Interviewer: What is the target, and where does the binder meet it?

Designer: It is a MarR family DNA-binding transcriptional regulator from Bacteroidota. An 89-residue minibinder lays its strands and loops against a site made of helices and their adjoining loops. All structures and binding effects here are computed estimates, with no experimental test behind them.

Interviewer: The target sequence is: MSVNQFKRGELYSVINGMASTAVARRLQKNLRNAGIDITIEQWTVLYHLWKEDCLSQQELCNRTYRDKPSITRLIDKLEKQKLLKRSSHKNDKRINLVCLTDAGRALQNVTLELANQTMDEALQDVNKEEIEIVKRVLQKVYDNLNPTSPEGSI

The starting binder is: GLSLEEVIELFKEMLPIARERAKKLDEAEKVAEKDVDEELVIIAYKKNNAVLLRLIRKRDDKELNFGIYNRKTGQFMVFYDGKIYEVEL

Predicted starting complex, target first:
Amino acid sequence: MSVNQFKRGELYSVINGMASTAVARRLQKNLRNAGIDITIEQWTVLYHLWKEDCLSQQELCNRTYRDKPSITRLIDKLEKQKLLKRSSHKNDKRINLVCLTDAGRALQNVTLELANQTMDEALQDVNKEEIEIVKRVLQKVYDNLNPTSPEGSI
Amino acid sequence: GLSLEEVIELFKEMLPIARERAKKLDEAEKVAEKDVDEELVIIAYKKNNAVLLRLIRKRDDKELNFGIYNRKTGQFMVFYDGKIYEVEL
């Protein structure tokens, strides 16, 4: 099979990846225009901590779908920026938790509204029915490749 | 709740103090705090070139309104009822 014959893969392996990257790049731009200089990868870690604070590194790996070396580097950078801190689990000191600082909490609502702006820009002329179809298709792709994952919802 | 105009005026009063204190800081941190009354406080944070302005209800720490001033460009935005208002200083 030549690359020019790979038609089936173009619709969701290449085009979906480009759309995801374009959204991430626009969010990065909107954050920088507001004066906030964090990467989208760093913002994604913060996002999961805003949903549930004080998570283990393994829980962050699972929720972000990232490997442990990558998560460790992101946590180190965010800790250096004073947006999160490591602490020991109260009941098991071998468990290290990653928790938001007050500065990390302060970024939540402003960056979520900038993310809403980004999605409004990205979804211009896309109706709710089309969004629901895309969600169902992407969820099925994920489930086919991760049949036993407890963190399987996109 | 406060009107958009009342929120803007509160943030405009805080902003000069927050901008001046932000010059002295290298990392993200609280730069200013001012009581509005017994129920409300304005807290300002610096992150990079941003000064974040937060109107917080004291009894439950709920953020009612927020804004962001970009120290590099001078752009000031206030977020109100799901809309972004660019405000001239």
């Amino acid at each position: 099979m030549s690359v020019n014959q790979f038609k089936r893969g173009e619709l969701y392996s290449v085009i979906n990846g480009m759309a995801s990257t374009a959204v991430a790049r626009r969010l990065q731009k909107n954050l920088r225009n507001a004066g906030i200089d964090i990467t989208i990868e760093q913002w994604t870690v913060l996002y999961h901590l805003w949903k549930e604070d004080c998570l283990s590194q393994q829980e962050l790996c699972n929720r972000t779908y990232r490997d442990k070396p990558s998560i460790t580097r992101l946590i180190d950078k965010l800790e250096k920026q004073k947006l999160l801190k490591r602490s020991s689990h109260k009941n098991d000191k071998r468990i290290n938790l990653v928790c938001l600082t007050d500065a990390g909490r302060a970024l939540q609502n402003v960056t979520l509204e900038l993310a809403n702006q980004t999605m409004d820009e990205a979804l211009q002329d896309v109706n709710k029915e089309e969004i629901e179809i895309v969600k169902r298709v992407l969820q099925k792709v994920y489930d086919n490749l991760n049949p036993t994952s407890p963190e399987g919802s996109i | 709740g406060l009107s958009l105009e009342e929120v803007i005026e509160l943030f405009k009063e805080m902003l000069p103090i927050a901008r001046e204190r932000a010059k002295k800081l290298d990392e993200a941190e609280k730069v200013a705090e001012k009581d509005v009354d017994e129920e409300l406080v304005i807290i300002a944070y610096k992150k990079n070139n941003a000064v974040l302005l937060r109107l917080i209800r004291k009894r439950d720490d709920k953020e009612l309104n927020f804004g962001i001033y970009n120290r590099k460009t001078g752009q000031f935005m206030v977020f109100y009822d799901g809309k972004i208002y660019e405000v001239e200083l």

Relative to that start, is the binder's Phe66Arg variant tighter or looser?

Designer: Far looser, by prediction. Phe66, on the binder's fourth strand, rests against the target's Asn109, Val110 and Glu113. With arginine, no reliable bound arrangement emerges, probably because a charged side chain is a poor cover for the nonpolar valine.

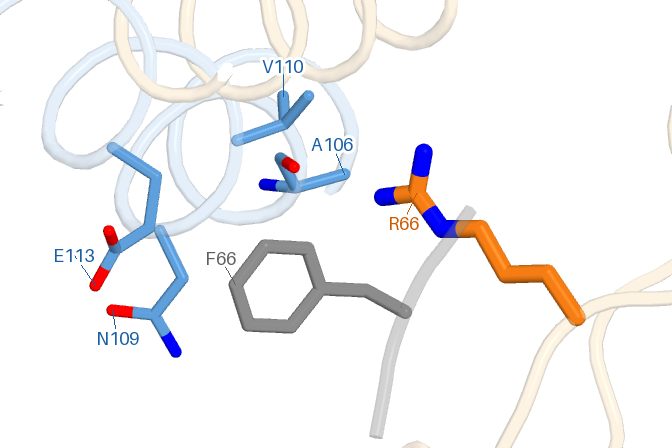
Phe66Arg overlaid on the earlier design's pose, with the old side chain in gray, the new in orange, and target Ala106, Asn109, Val110 and Glu113 in blue. Dashes in these pictures mark polar contacts in a single prediction; the discussion ignores those that don't recur across predictions.

Interviewer: Is Glu63Asp worth pursuing for binding?

Designer: No, it is predicted to bind worse. On the fourth strand, Glu63 touches and hydrogen-bonds to target Asn109. The shorter aspartate does the same, and binder Leu52 gains contact with target Val110, so the contacts don't explain the decline.

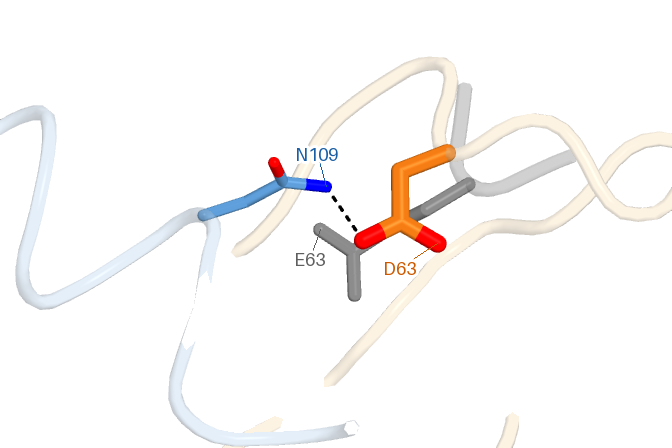
Glu63Asp beside target Asn109.

Interviewer: What affinity change is expected for Asn70Tyr?

Designer: A large decrease. Asn70, also on the fourth strand, hydrogen-bonds to the backbone of target Asn33 and lies against Ala34. The tyrosine variant cannot be placed with confidence. Its ring may be too bulky for a position so near the target's backbone.

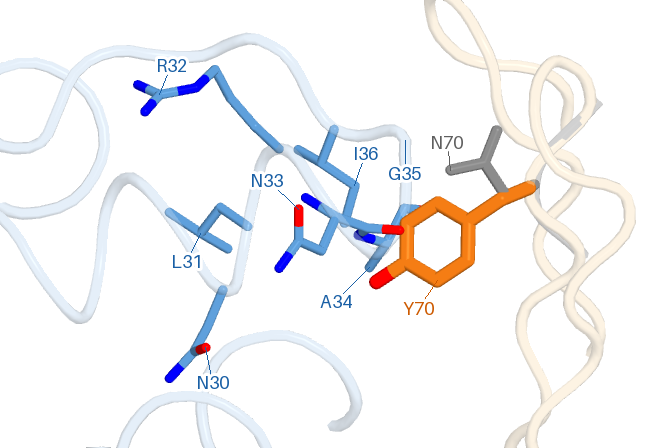
Asn70Tyr overlaid on the earlier pose, near target Asn33, Ala34 and Gly35.

Interviewer: Is Phe79Val deleterious to binding?

Designer: Yes, severely so in the prediction. From the fifth strand, Phe79 reaches target Val110, Glu113 and Leu114. Valine leaves the binding mode uncertain. It is still hydrophobic, but probably too short to span that stretch of helix.

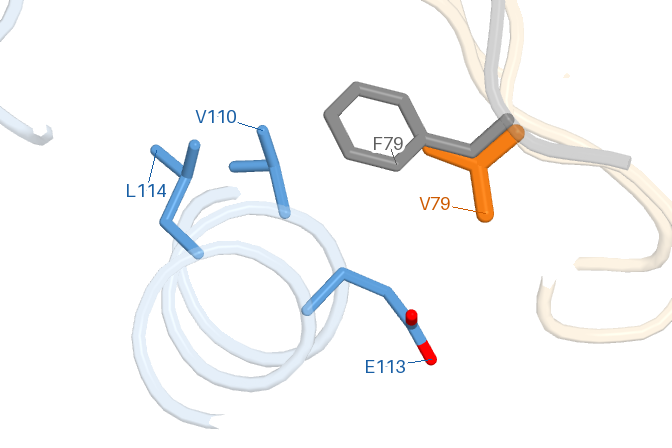
Phe79Val with target Val110, Glu113 and Leu114.

Interviewer: Is Ile68Arg predicted to be the better binder?

Designer: No, it is predicted to be far worse. Ile68, on the fourth strand, covers a nonpolar patch formed by target Ala34, Ile36 and Val110. Arginine yields no convincing complex, plausibly because it would bury a charge with nothing to compensate it.

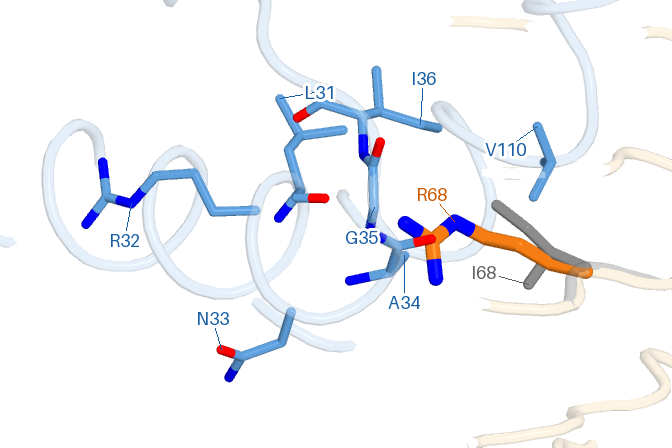
Ile68Arg overlaid on the earlier pose, near target Ala34, Ile36 and Val110.

Interviewer: Does Ala28Ile make a tighter or a looser binder?

Designer: A much looser one, as modelled. Ala28 sits in a binder loop and only grazes target Gln81, Lys82, Leu83 and Ala103. With isoleucine there is no dependable fit, which suggests that this gap does not readily take a bulky hydrophobic group.

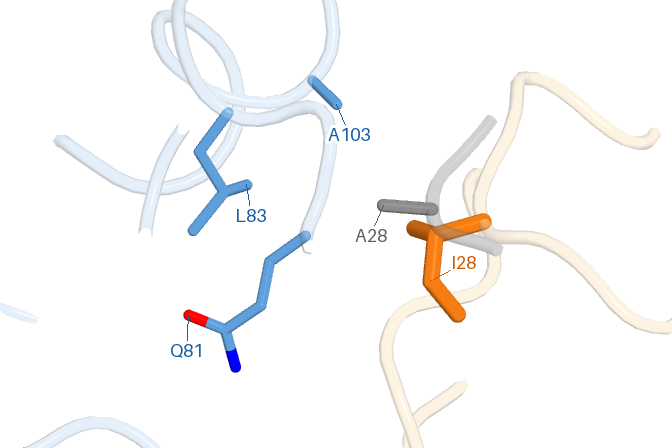
Ala28Ile with target Gln81, Leu83 and Ala103.

Interviewer: Is Ala28Asn, at the same position, worth pursuing?

Designer: Not for binding, which is predicted to be about unchanged. Where alanine hardly made contact, asparagine hydrogen-bonds to the backbone of target Gln81 and leans on Leu83. However, binder Lys47 trades its contacts with those residues for target Ala103, and binder Leu52 shifts from target Leu107 to Val110. The gains and losses may cancel, and the starting design remains the current lead.

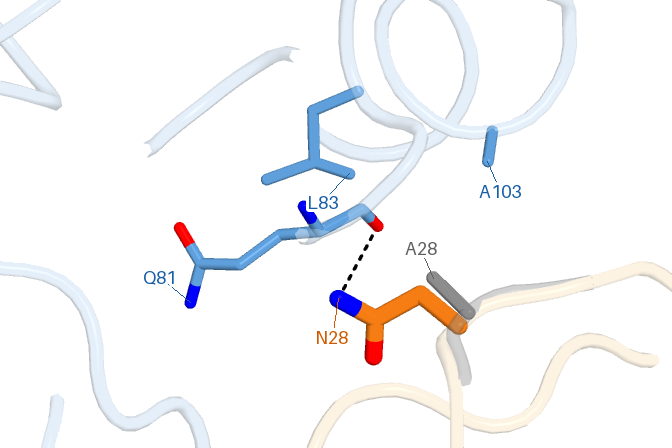
Ala28Asn with target Gln81, Leu83 and Ala103.

Interviewer: What is the expected affinity change for Leu52Gln?

Designer: A large decrease. Leu52, on the third strand, nestles against target Ala106 and Leu107, whereas the glutamine variant finds no well-defined placement. The side chains are similar in size, so the likely problem is a polar amide on a hydrophobic surface.

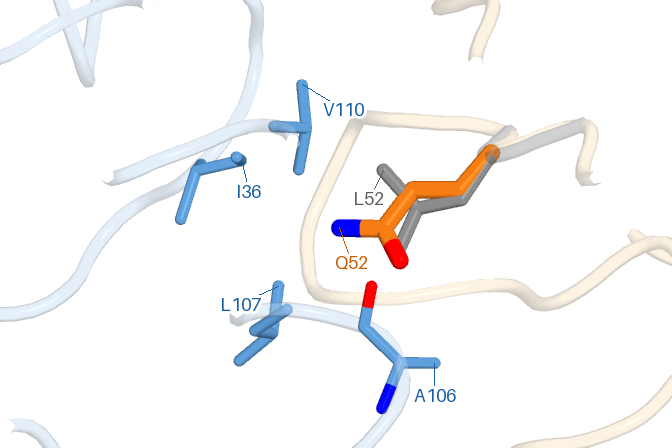
Leu52Gln overlaid on the earlier pose, near target Ile36, Ala106, Leu107 and Val110.

Interviewer: Is Ile84Phe deleterious to binding?

Designer: No, it is predicted to be advantageous, and it becomes the current lead. On the sixth strand, isoleucine touches target Gln117, while phenylalanine lies against Glu113 and Leu114. The broad ring probably covers the leucine and the glutamate's nonpolar stem well.

Other contacts shift too. Binder Glu27 reaches target Gln81, and binder Leu52 moves from target Leu107 to Val110. The binder's Met77 and Phe79 lose touch with target Ala34 and Val110, respectively.

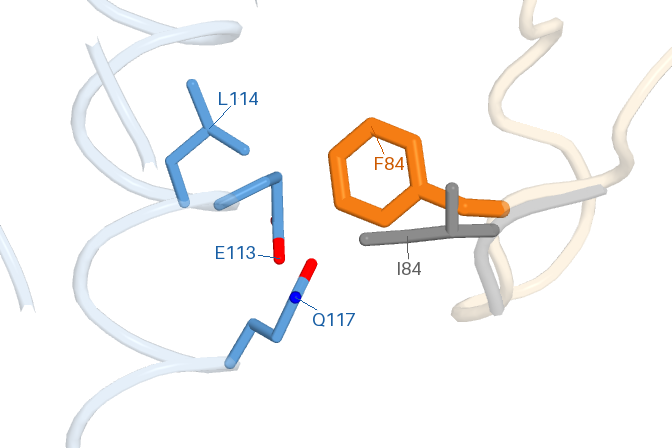
Ile84Phe with target Glu113, Leu114 and Gln117.

Interviewer: With Asn49Ser added to that lead, is the variant predicted to be the better binder?

Designer: Yes, it is predicted to be better, and the mutation is carried forward. In this binder loop, either residue sits against target Gly35 and makes a backbone-to-backbone hydrogen bond with it. Elsewhere, binder Glu27 just loses its contact with target Gln81. Serine may suit the loop's shape, but the contacts don't account for the gain.

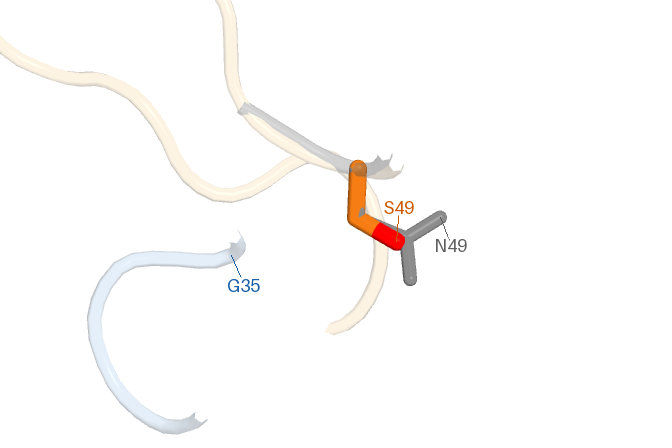
Asn49Ser beside target Gly35.

Interviewer: Relative to the current lead, is Ala50Thr tighter or looser?

Designer: Far looser, by prediction. Ala50, on the third strand, pairs its backbone with that of target Gly35. Threonine hydrogen-bonds to the target backbone at Ala34 and Gly35 and also touches Ile36. But binder Ser49 no longer rests on Gly35, and binder Ile68 loses target Ala34 and Ile36. The branched side chain seems to make its own contacts at its neighbors' expense.

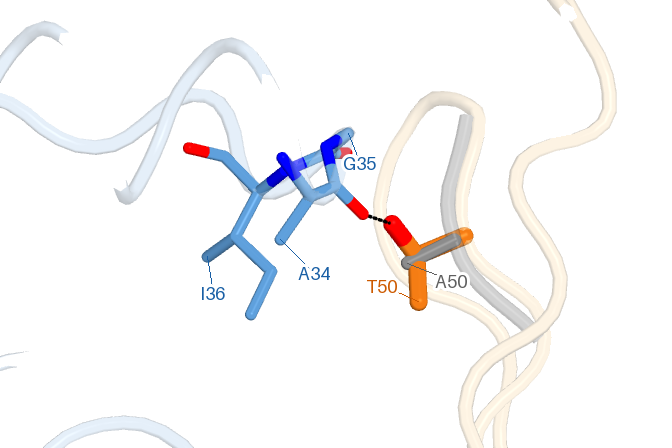
Ala50Thr with target Ala34, Gly35 and Ile36.

Interviewer: Is Phe66Ile worth pursuing for binding?

Designer: No, it is predicted to bind far worse than the current lead. Isoleucine keeps the ring's contacts with target Asn109 and Val110 but falls short of Glu113. The lost reach may contribute, though it need not explain a drop this large.

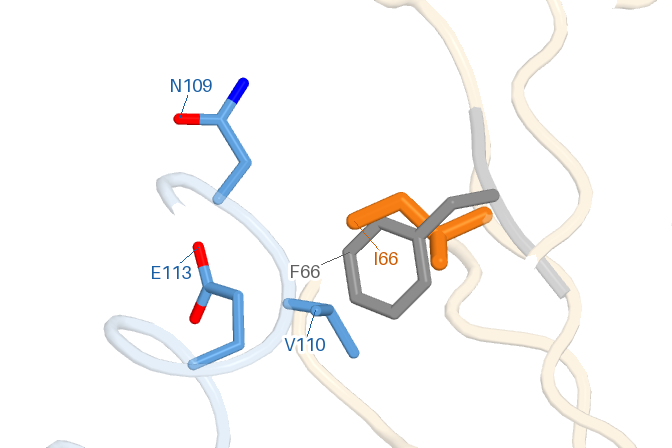
Phe66Ile with target Asn109, Val110 and Glu113.

Interviewer: What affinity change is expected for Ala28Leu?

Designer: A large decrease. Leucine presses on target Leu83 and Ala103, which alanine only skims, while the adjacent binder Glu27 loses contact with target Lys82. Since isoleucine also fares badly and asparagine is tolerated, the loop may accept a larger residue only if it can make a polar contact.

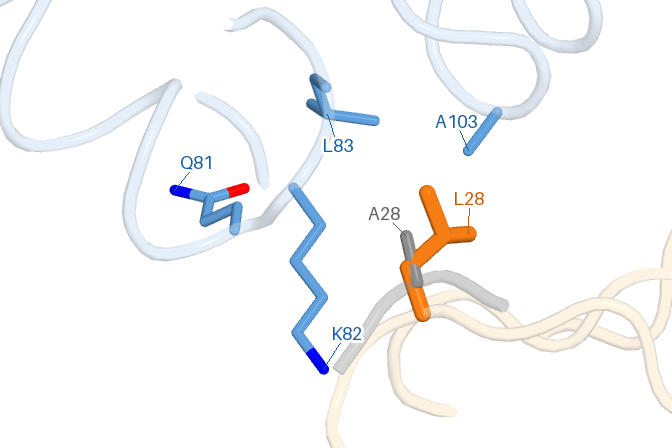
Ala28Leu with target Gln81, Lys82, Leu83 and Ala103.

Interviewer: Is Phe84Met deleterious to binding?

Designer: Yes, it is computed to be deleterious. Methionine still touches target Glu113 but gives up Leu114. The original isoleucine also misses Leu114, which supports the idea that reaching it underlies phenylalanine's advantage.

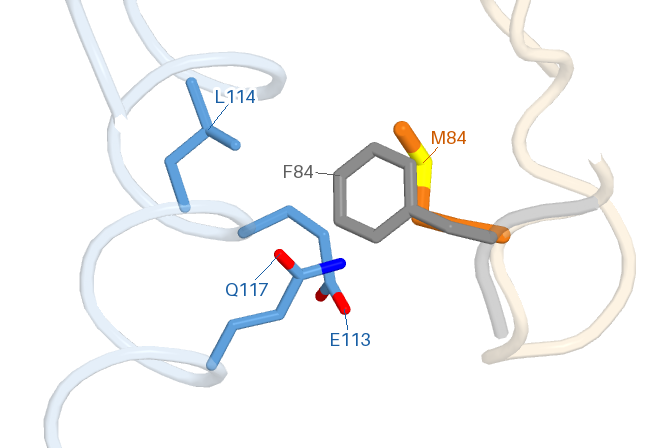
Phe84Met with target Glu113, Leu114 and Gln117.

Interviewer: Is Lys47Ile predicted to be the better binder here?

Designer: Yes, it is predicted to be better, and it becomes the current lead. On the second strand, lysine hydrogen-bonds to target Gln81 and lies along Leu83 and Leu107. Isoleucine keeps Leu107 and exchanges the others for Ala103. A compact hydrophobic group probably suits that nonpolar surface enough to outweigh the lost bond. The binder's Asn48 and Asn70 also gain contact with target Ile36 and Gly35, respectively.

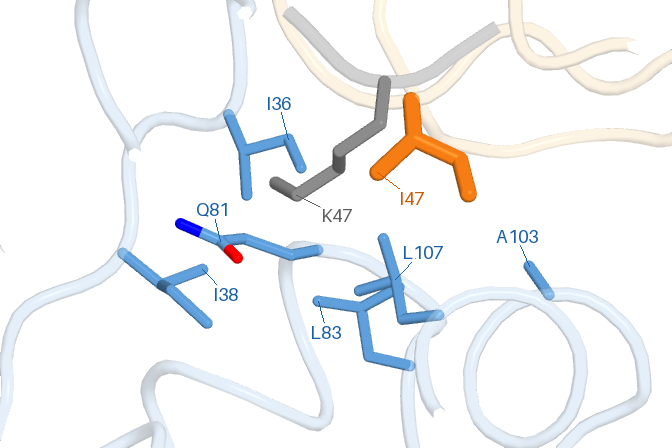
Lys47Ile with target Gln81, Leu83, Ala103 and Leu107.

Interviewer: Against that lead, is Asn48Ser tighter or looser?

Designer: Neither; predicted affinity is about the same, so Asn48 stays. At this loop position, both residues touch target Ile36 and Asp37 and hydrogen-bond to the Asp37 backbone. The variant adds hydrogen bonds from binder Tyr45 to target Asp102 and from binder Ser49 to Asp37, plus a salt bridge from binder Lys72 to Asp37. Such polar links may bring little because water competes for them.

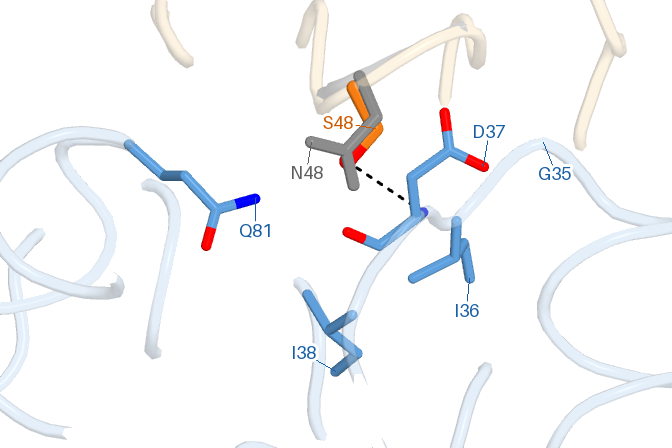
Asn48Ser with target Gly35, Ile36, Asp37 and Ile38.

Interviewer: Is Tyr45Phe worth pursuing?

Designer: Not for binding, which is modelled as essentially unchanged, so the lead keeps tyrosine. Either ring, on the second strand, covers target Asp102, Ala103 and Ala106. The hydroxyl therefore appears dispensable.

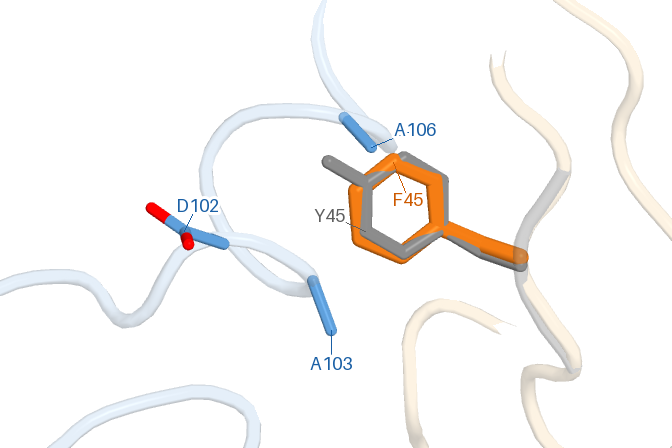
Tyr45Phe with target Asp102, Ala103 and Ala106.

Interviewer: What is the expected affinity change for Phe66Ile on the current lead?

Designer: None to speak of, and Phe66 stays. Isoleucine again holds target Asn109 and Val110 and loses Glu113. This time, binder Phe84 gains contact with Val110, binder Tyr45 hydrogen-bonds to target Asp102, and binder Asn70 bonds to the backbone of target Arg32. These additions may compensate. Only Lys47Ile separates this background from the step where the same mutation fares so badly, so its cost seems to depend on the rest of the interface.

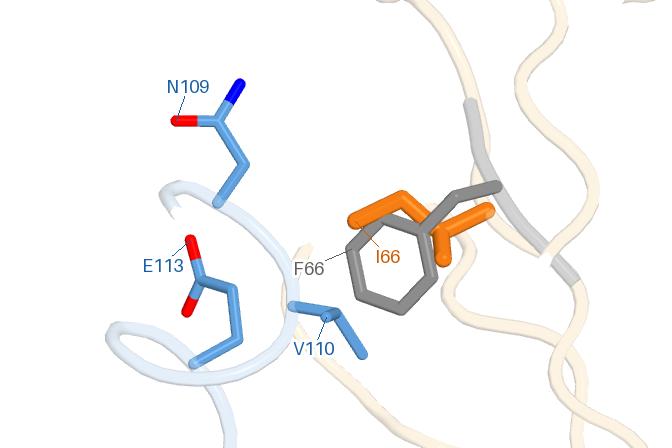
Phe66Ile with target Asn109, Val110 and Glu113.

Interviewer: Which design is best overall?

Designer: Lys47Ile/Asn49Ser/Ile84Phe. It is predicted to bind far better than the start, with a confidently modelled interface.

Its sequence is: GLSLEEVIELFKEMLPIARERAKKLDEAEKVAEKDVDEELVIIAYKINSAVLLRLIRKRDDKELNFGIYNRKTGQFMVFYDGKFYEVEL

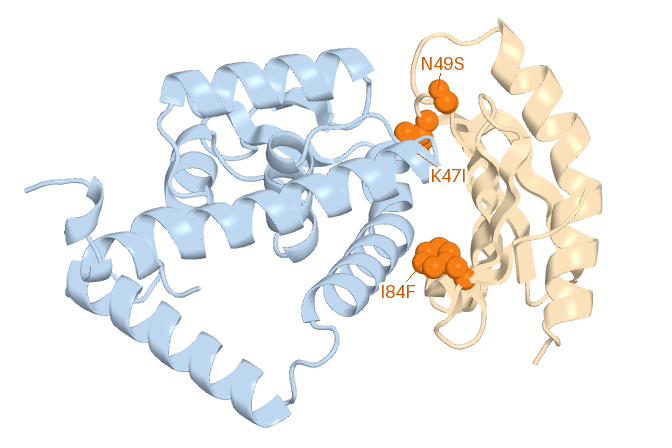
The whole final complex, with the target in pale blue, the binder in pale orange, and the Lys47Ile/Asn49Ser/Ile84Phe side chains as orange spheres.

Interviewer: What does this target want from a binder?

Designer: The predictions favor a hydrophobic face fitted to the target's helices. Binder Ile47 meets target Ala103 and Leu107, binder Leu52 meets Ala106 and Val110, and binder Ile68 covers Ala34, Ile36 and Val110. Phenylalanine is preferred at binder positions 79 and 84, along the target's Glu113 and Leu114. It is also the safer choice at 66, where isoleucine is tolerated in only one background. At 45, either tyrosine or phenylalanine serves.

Beside that face, they favor hydrogen bonds to the target backbone between Asn33 and Asp37, made by compact binder residues: asparagine or serine at 48, serine at 49, alanine at 50 and asparagine at 70. At binder position 63, glutamate is preferred to aspartate opposite target Asn109.

They disfavor arginine at 66 or 68, glutamine at 52, a short side chain at 79, added bulk at 50 or 70, and large aliphatic residues at 28. Extra contacts alone do not ensure better predicted binding, so each mutation is best judged together with what its neighbors gain or lose.